The target is a bacterial sterol carrier protein: MDCRTLFTEMATRFDGTAAGDWQAVFLFLIDGSNGGEFVLRIGGGVCEVTEGRTDDATTTITTSDETWLGIVDGSVNPMTAFMTGKVKVAGNMGDVMKLQDPSLFRRD

The starting binder is a nanobody, numbered sequentially along its chain: DVQLVESGGGLVQAGGSLRLSCAASGFTFSDDFMYWGRQAPGKGREWVSGIDPYYGYTAYASSVKGRFTISRDNAKNTLYLQMNNLKPEDTALYYCVKLNMDGTYEVNGGSEFDYWGQGTQVTVSS

This is the structural model for those sequences.
Amino acid sequence: MDCRTLFTEMATRFDGTAAGDWQAVFLFLIDGSNGGEFVLRIGGGVCEVTEGRTDDATTTITTSDETWLGIVDGSVNPMTAFMTGKVKVAGNMGDVMKLQDPSLFRRD
Amino acid sequence: DVQLVESGGGLVQAGGSLRLSCAASGFTFSDDFMYWGRQAPGKGREWVSGIDPYYGYTAYASSVKGRFTISRDNAKNTLYLQMNNLKPEDTALYYCVKLNMDGTYEVNGGSEFDYWGQGTQVTVSS
């Protein structure tokens, strides 16, 4: 499964009411044949995903396609991945922690 | 100034229990990611367990999962590690660590740039 599909689904599940006034721009750099470069823009109660790089990211997250898939499907604990160097962060760690808010993304 | 003071270490027989505490000051404890690290004699530092500040998510190294429990008390600015069913391989200097959230460089956990306490010794005899 490629990461474009994972990010698109993430954006469709976004709960703008739970996000309130939160604004953030994430650049995801995902290595591997199923990876890519993705921008996640949160603001105004919406979450928008585009493919490519940007100069205005407040936070950059770097990982592999295998690690990211494992985080999304629940087989990899994101804190363990971070603590073992499989996920790297530059920028606002507080915003990274907010991405883990259980109310932020709807579960059907 | 960030200050992290560990306590609760000691000598214990295999199968025993210890509870480590870390008194934290000099930062907003409730906003920061905290973890326990350890260093066994002749080995490098390894992470043991972490806890996020907002949602209470925890993670454990595979070697301690099911035996150790991390917790935090934001009212007391204190981090805890309950260690049960201790084994001789748990012998190490245990550190309370505050993640460096400076944001000016790429980081992962376990960085030398994190804020480490002086450590508390845990010795497990067979």

All complexes here are computer models, and all binding outcomes are predictions drawn from them, not measurements.

Problem. Binder P53 in CDR2 touches target M97. In CDR3, V107 and N108 touch target F82, and V107 hydrogen-bonds backbone to backbone with target V89. Could you say whether P to N at position 53, V to A at 107 and N to K at 108 favour binding?

Solution. No, they are predicted to be unfavourable, so the start remains the running best. A107 keeps the backbone bond, but both CDR3 positions lose target F82 and N53 only grazes target M97, probably sacrificing hydrophobic contact.

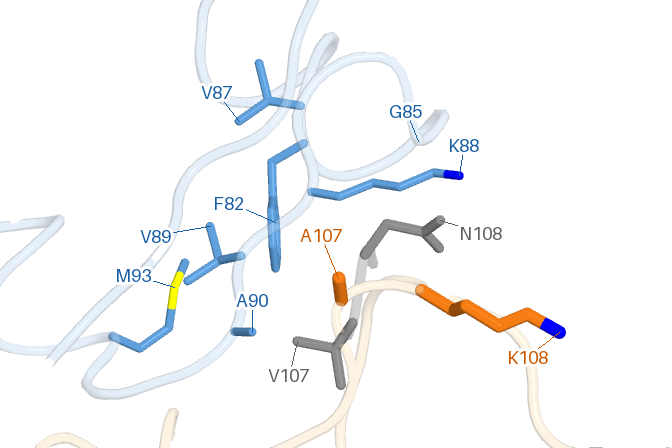
V to A at 107 and N to K at 108 near target F82 and V89, with old side chains gray, new ones orange and target residues blue. Throughout, dashed lines are the polar contacts of just the one model drawn; a bond that most other predictions lack is treated as absent in the text.

Problem. Binder D52 grazes target M79, L99 meets target F82 and M93, and Y105 brushes target V89 and A90. Do D to V at position 52, L to D at 99 and Y to E at 105 make a better or worse binder?

Solution. A worse binder is predicted, in a different pose. V52 reaches target G94 and M97, E105 disengages, and D99 hardly meets its former partners. A carboxylate probably suits that greasy patch poorly.

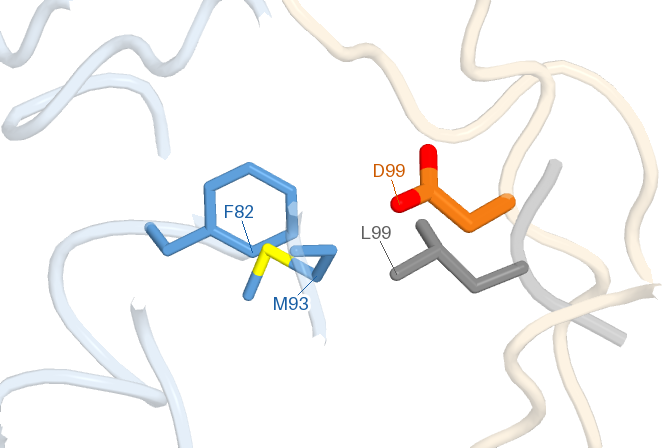
L to D at 99 beside target F82 and M93.

Problem. Binder T58's backbone hydrogen-bonds to target N77, and G109's to the backbone of target F82. How do T to V at position 58 and G to S at 109 alter recognition?

Solution. Predicted recognition worsens. V58 keeps its bond, but S109 loses contact and binder Y57 loses its hydrogen bond to target Q100. These lost bonds may explain the decline.

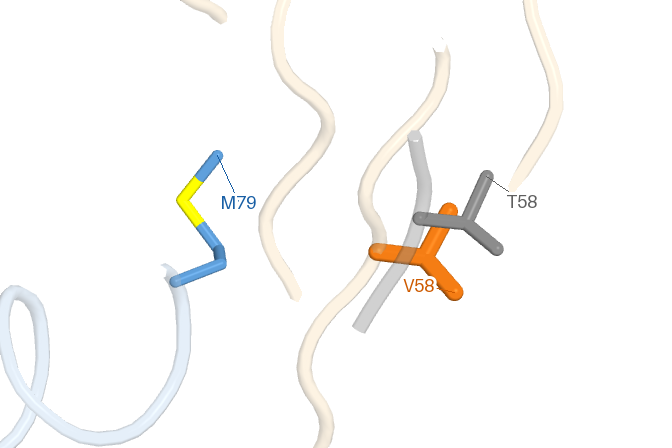
T to V at 58 near target M79.

Problem. Binder Y35 in CDR1 touches target M83, while G50 grazes target M79 and A59 rests against it. Are Y to V at position 35, G to Y at 50 and A to S at 59 favourable?

Solution. No, the prediction is strongly unfavourable, with no reliable placement of the binder. Removing one ring and inserting another may spoil the fit around the target's methionines, though no contacts can confirm this.

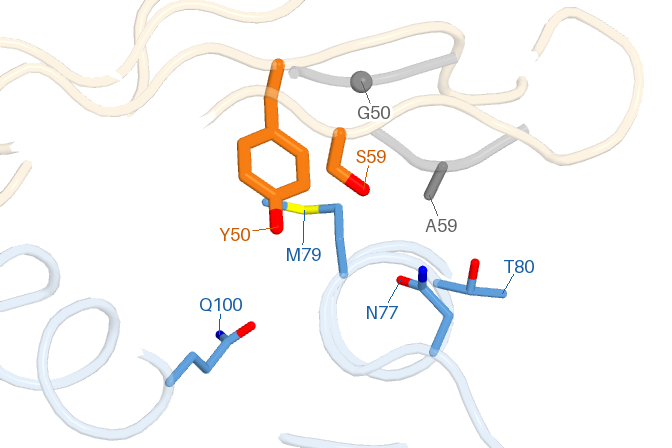
G to Y at 50 and A to S at 59 near target M79 and T80.

Problem. Binder P53 touches target M97, Y57 contacts target Q100 and hydrogen-bonds to its backbone, and G109 bonds to target F82. Is the binder better or worse with P to S at position 53, Y to L at 57 and G to Y at 109?

Solution. It is predicted to be worse. S53 scarcely reaches target M97, L57 turns to target M79, and Y109 meets target M83. The new contacts apparently cannot replace the hydrogen bonds lost at 57 and 109.

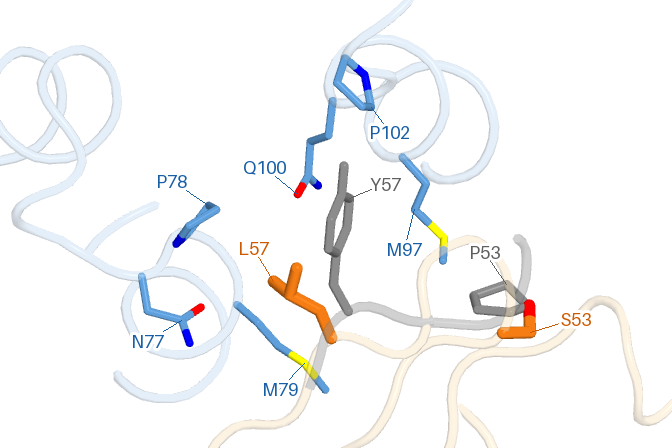
Y to L at 57 and P to S at 53 near target M79, M97 and Q100.

Problem. Binder Y35 lies against target M83, and N108 against target F82 and G85. How does recognition respond to Y to N at position 35 and N to Q at 108?

Solution. Predicted recognition worsens greatly, and no trustworthy pose emerges. Both variants replacing Y35 fare badly, hinting that its ring matters, although neither isolates it.

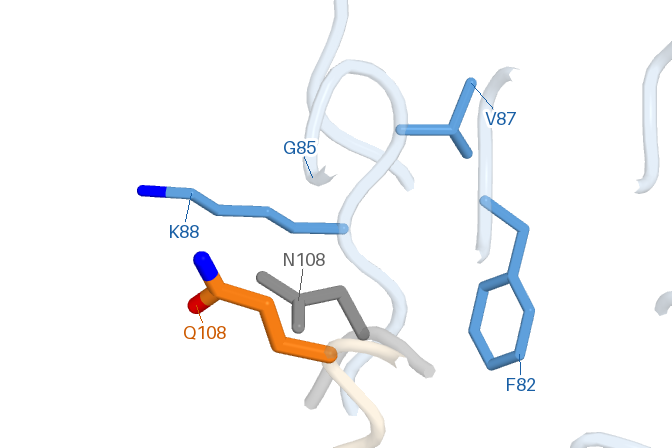
N to Q at 108 near target F82 and G85.

Problem. Binder Y57 hydrogen-bonds to target Q100, and E106 lies against target K88. Could you say whether Y to L at position 57 and E to Q at 106 are favourable?

Solution. No, they are predicted to be unfavourable. Both new residues make only glancing contact, and binder V107 loses its bond to target V89. Leucine lacks tyrosine's hydroxyl, and glutamine presumably forfeits a charge attraction to the lysine.

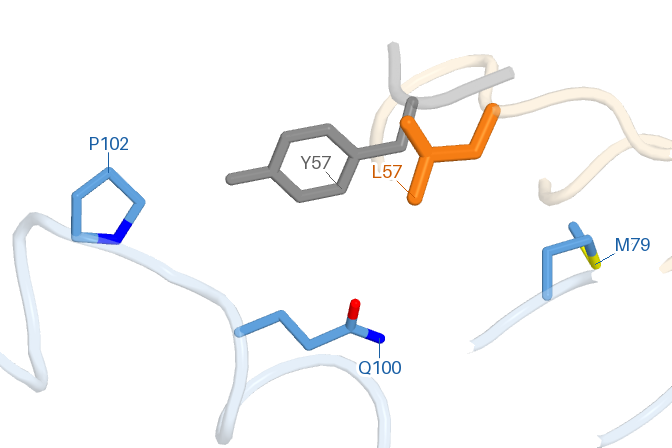
Y to L at 57 near target M79 and Q100.

Problem. Binder A59 touches target M79, and N108 touches target F82 and G85. Do A to N at position 59 and N to M at 108 give a better or worse binder?

Solution. A far worse binder is predicted, without a dependable pose. Both side chains grow, so crowding is plausible but unconfirmed.

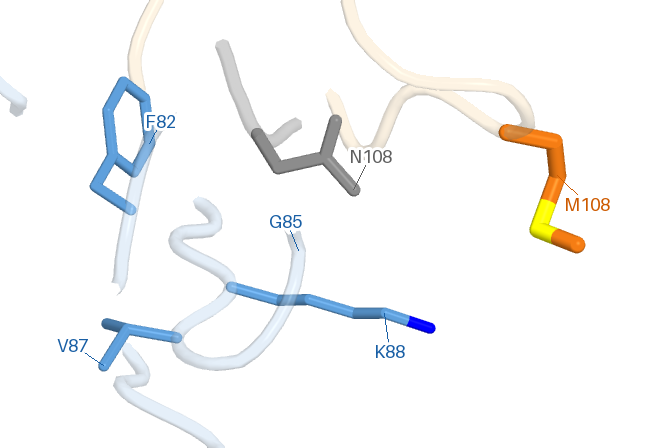
N to M at 108, laid onto the earlier pose, near target F82 and G85.

Problem. Binder F33 in CDR1 nestles among target M79, M83 and M97, while V107 touches target F82 and bonds to target V89. How do F to Y at position 33 and V to I at 107 alter recognition?

Solution. Predicted recognition worsens sharply, and the pose shifts. Y33 loses target M83, which I107 gains while losing its backbone bond. Even small additions may disturb this snug hydrophobic fit.

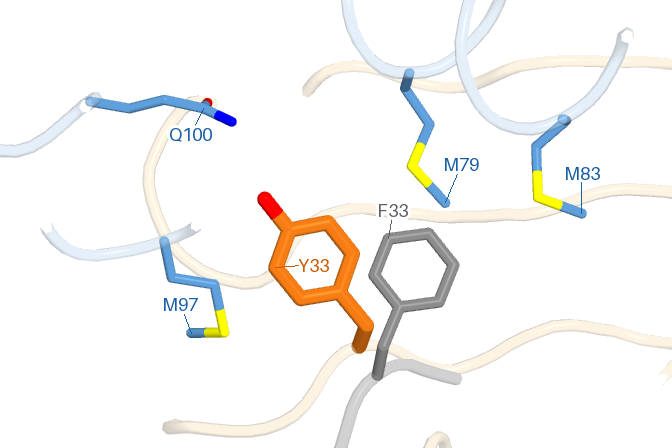
F to Y at 33 among target M79, M83 and M97.

Problem. Binder P53 contacts target M97, and N108 contacts target F82 and G85. Are P to Y at position 53 and N to Y at 108 favourable?

Solution. No, the prediction is unfavourable. Y53 keeps target M97, Y108 moves to target K88, and binder T58 loses its bond to target N77. The bulky rings may unsettle the loops.

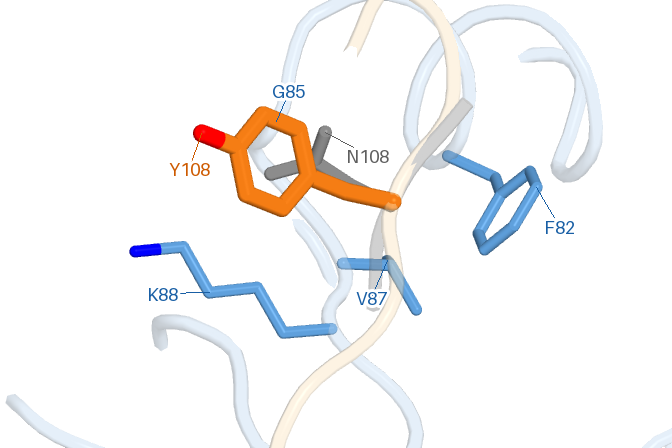
N to Y at 108 near target F82, G85 and K88.

Problem. Binder N108 touches target F82 and G85, G109 bonds to target F82, and G110 grazes target M83. Is the binder better or worse with N to S at position 108, G to P at 109 and G to D at 110?

Solution. It is predicted to be better, and this variant becomes the running best. S108 only brushes target F82 and D110 makes no lasting contact, but P109 settles against target F82 and M83. Proline may repay the lost bond with nonpolar contact and a stiffer loop, though the mutations share the credit.

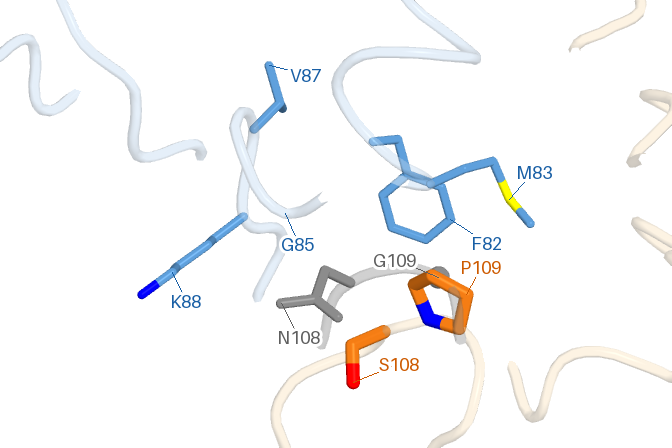
G to P at 109 and N to S at 108 beside target F82 and M83.

Problem. Binder D52 touches target M79, G103 grazes target G91, and P109 meets target F82 and M83. How do D to S at position 52, G to S at 103 and P to K at 109 affect recognition?

Solution. Predicted recognition worsens. Both serines make only light contact, K109 disengages, and binder M101 loses target M97. Flexible, charged lysine probably cannot mimic proline's compact fit.

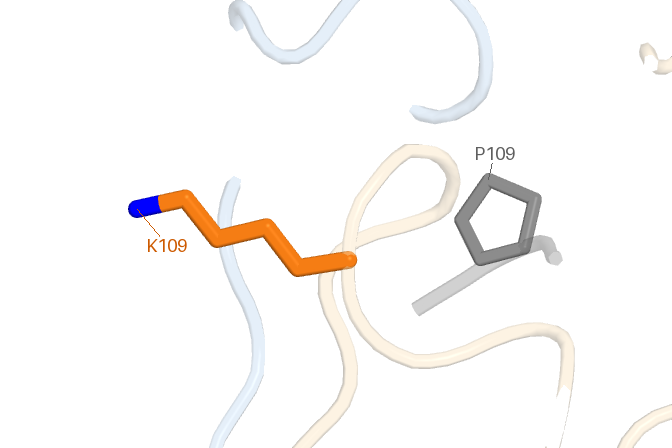
P to K at 109, with the old binder laid onto the new pose and no target residue close enough to draw.

Problem. Binder D52 touches target M79, and Y55 in CDR2 covers target loop residues D101 and P102. Could you say whether D to E at position 52 and Y to D at 55 favour binding?

Solution. No, they are predicted to be strongly unfavourable. The binder adopts another pose, with E52 at target G94 and D55 detached. Aspartate offers no ring and may be repelled by target D101.

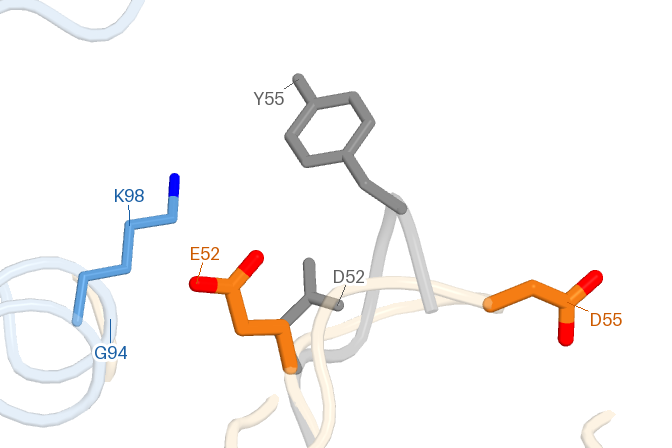
Y to D at 55 and D to E at 52 near target G94 and K98, with the old binder laid onto the new pose.

Problem. Binder Y55 covers target D101 and P102, and G103 in CDR3 grazes target G91. Do Y to F at position 55 and G to D at 103 make a better or worse binder?

Solution. A better binder is predicted, and both mutations join the running best. F55 keeps those partners and adds target Q100, while D103 sits against target G91. Either closer fit could be responsible.

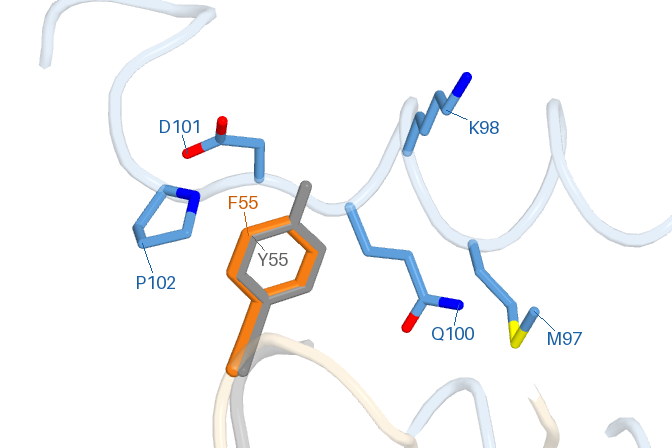
Y to F at 55 beside target Q100, D101 and P102.

Problem. Binder Y57 hydrogen-bonds to target Q100, and S108 brushes target F82. How do Y to L at position 57 and S to N at 108 alter recognition?

Solution. Predicted recognition worsens greatly, and the pose shifts. L57 only skims target M79 and Q100, and N108 does not regain its original contacts. The hydrogen bond at 57, lost with every leucine tried there, may help hold CDR2 in place.

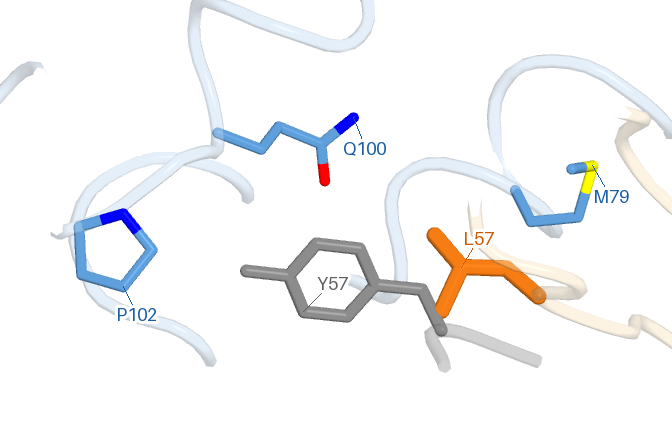
Y to L at 57 near target M79, Q100 and P102.

Problem. Binder I51 grazes target M79, and Y105 grazes target G91. Are I to T at position 51 and Y to L at 105 favourable?

Solution. The prediction is about neutral, so neither is carried forward. T51 and L105 also make only faint contact, suggesting that these positions contribute little directly.

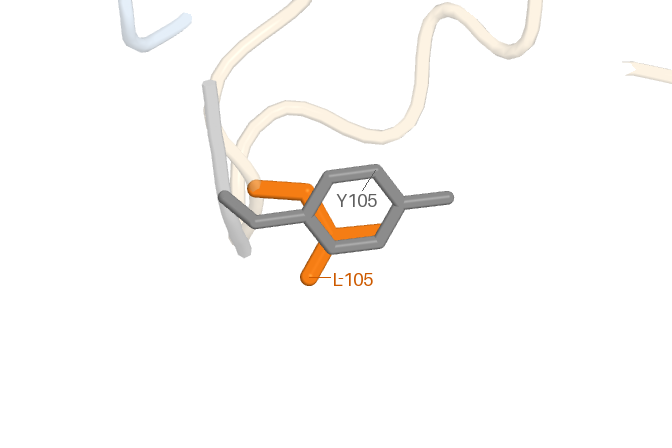
Y to L at 105, with no target residue close enough to draw.

Problem. Binder M101 lies against target M93 and M97, and E106 against target K88. Is the binder better or worse with M to E at position 101 and E to R at 106?

Solution. It is predicted to be far worse. E101 loses contact, and R106 leaves target K88 to graze target F82. A charge facing methionines and a positive charge facing lysine are both likely mismatches.

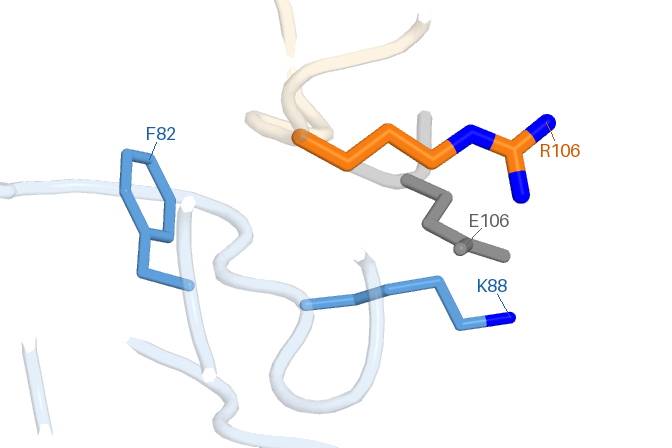
E to R at 106 near target F82 and K88, with the old binder laid onto the new pose.

Problem. Binder D31 grazes target M97, F33 meets target M79, M83 and M97, and F55 covers target Q100 to P102. How do D to G at position 31, F to L at 33 and F to Y at 55 change recognition?

Solution. Predicted recognition worsens sharply. G31 disengages, L33 trades target M83 for F82, and binder Y57 loses its hydrogen bond, although Y55 gains one to target D101. Losing the ring at 33 may contribute, but the contacts do not explain so large a drop.

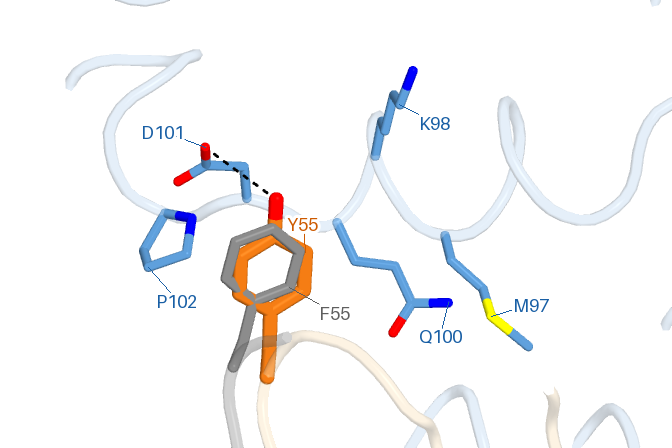
F to Y at 55 beside target Q100, D101 and P102.

Problem. Binder F33 sits among target M79, M83 and M97, and Y57 hydrogen-bonds to target Q100. Could you say whether F to L at position 33 and Y to F at 57 are favourable?

Solution. No, they are predicted to be unfavourable. L33 again swaps target M83 for F82, while F57 touches target Q100 without bonding. Both the ring at 33 and the hydroxyl at 57 may matter.

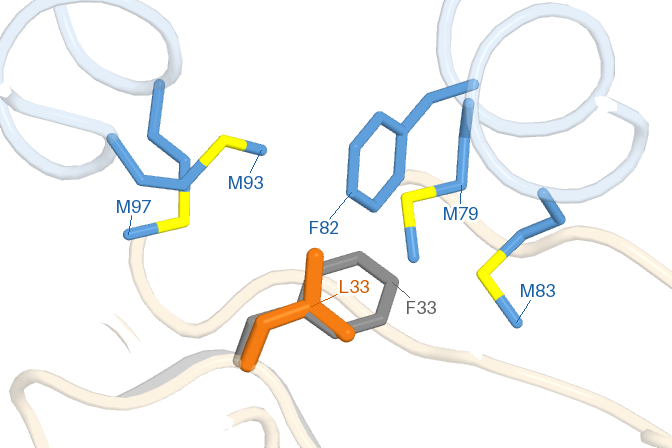
F to L at 33 among target M79, F82, M83 and M97.

The best design overall carries Y to F at position 55, G to D at 103, N to S at 108, G to P at 109 and G to D at 110: DVQLVESGGGLVQAGGSLRLSCAASGFTFSDDFMYWGRQAPGKGREWVSGIDPYFGYTAYASSVKGRFTISRDNAKNTLYLQMNNLKPEDTALYYCVKLNMDDTYEVSPDSEFDYWGQGTQVTVSS

It is predicted to bind far better than the start, with moderate confidence in the modelled interface.

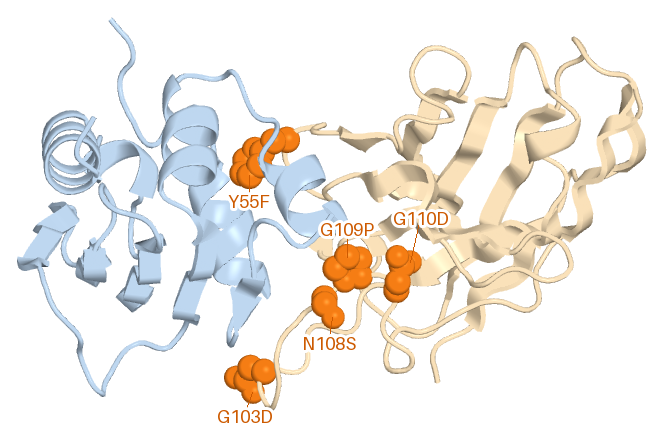
The final complex, with the target pale blue, the binder pale orange and the changed side chains as orange spheres.

The predictions favour nonpolar cover for the target's helical M79, F82, M83, M93 and M97, supplied by binder F33, Y35, W47, P53, Y54, L99, M101 and P109. Around that core, they favour a ring at binder 55 against target P102, tyrosine at 57 bonding to target Q100, an acid at 106 beside target K88, and backbone bonds from binder T58 and V107 to target N77 and V89. Small residues appear to suit binder 59 and 108.

They disfavour charges at binder 99 and 101, an acid at 55, arginine at 106, bulk at 108, and replacing F33, Y35 or Y57. Because every variant combines mutations, each single-position preference remains an inference.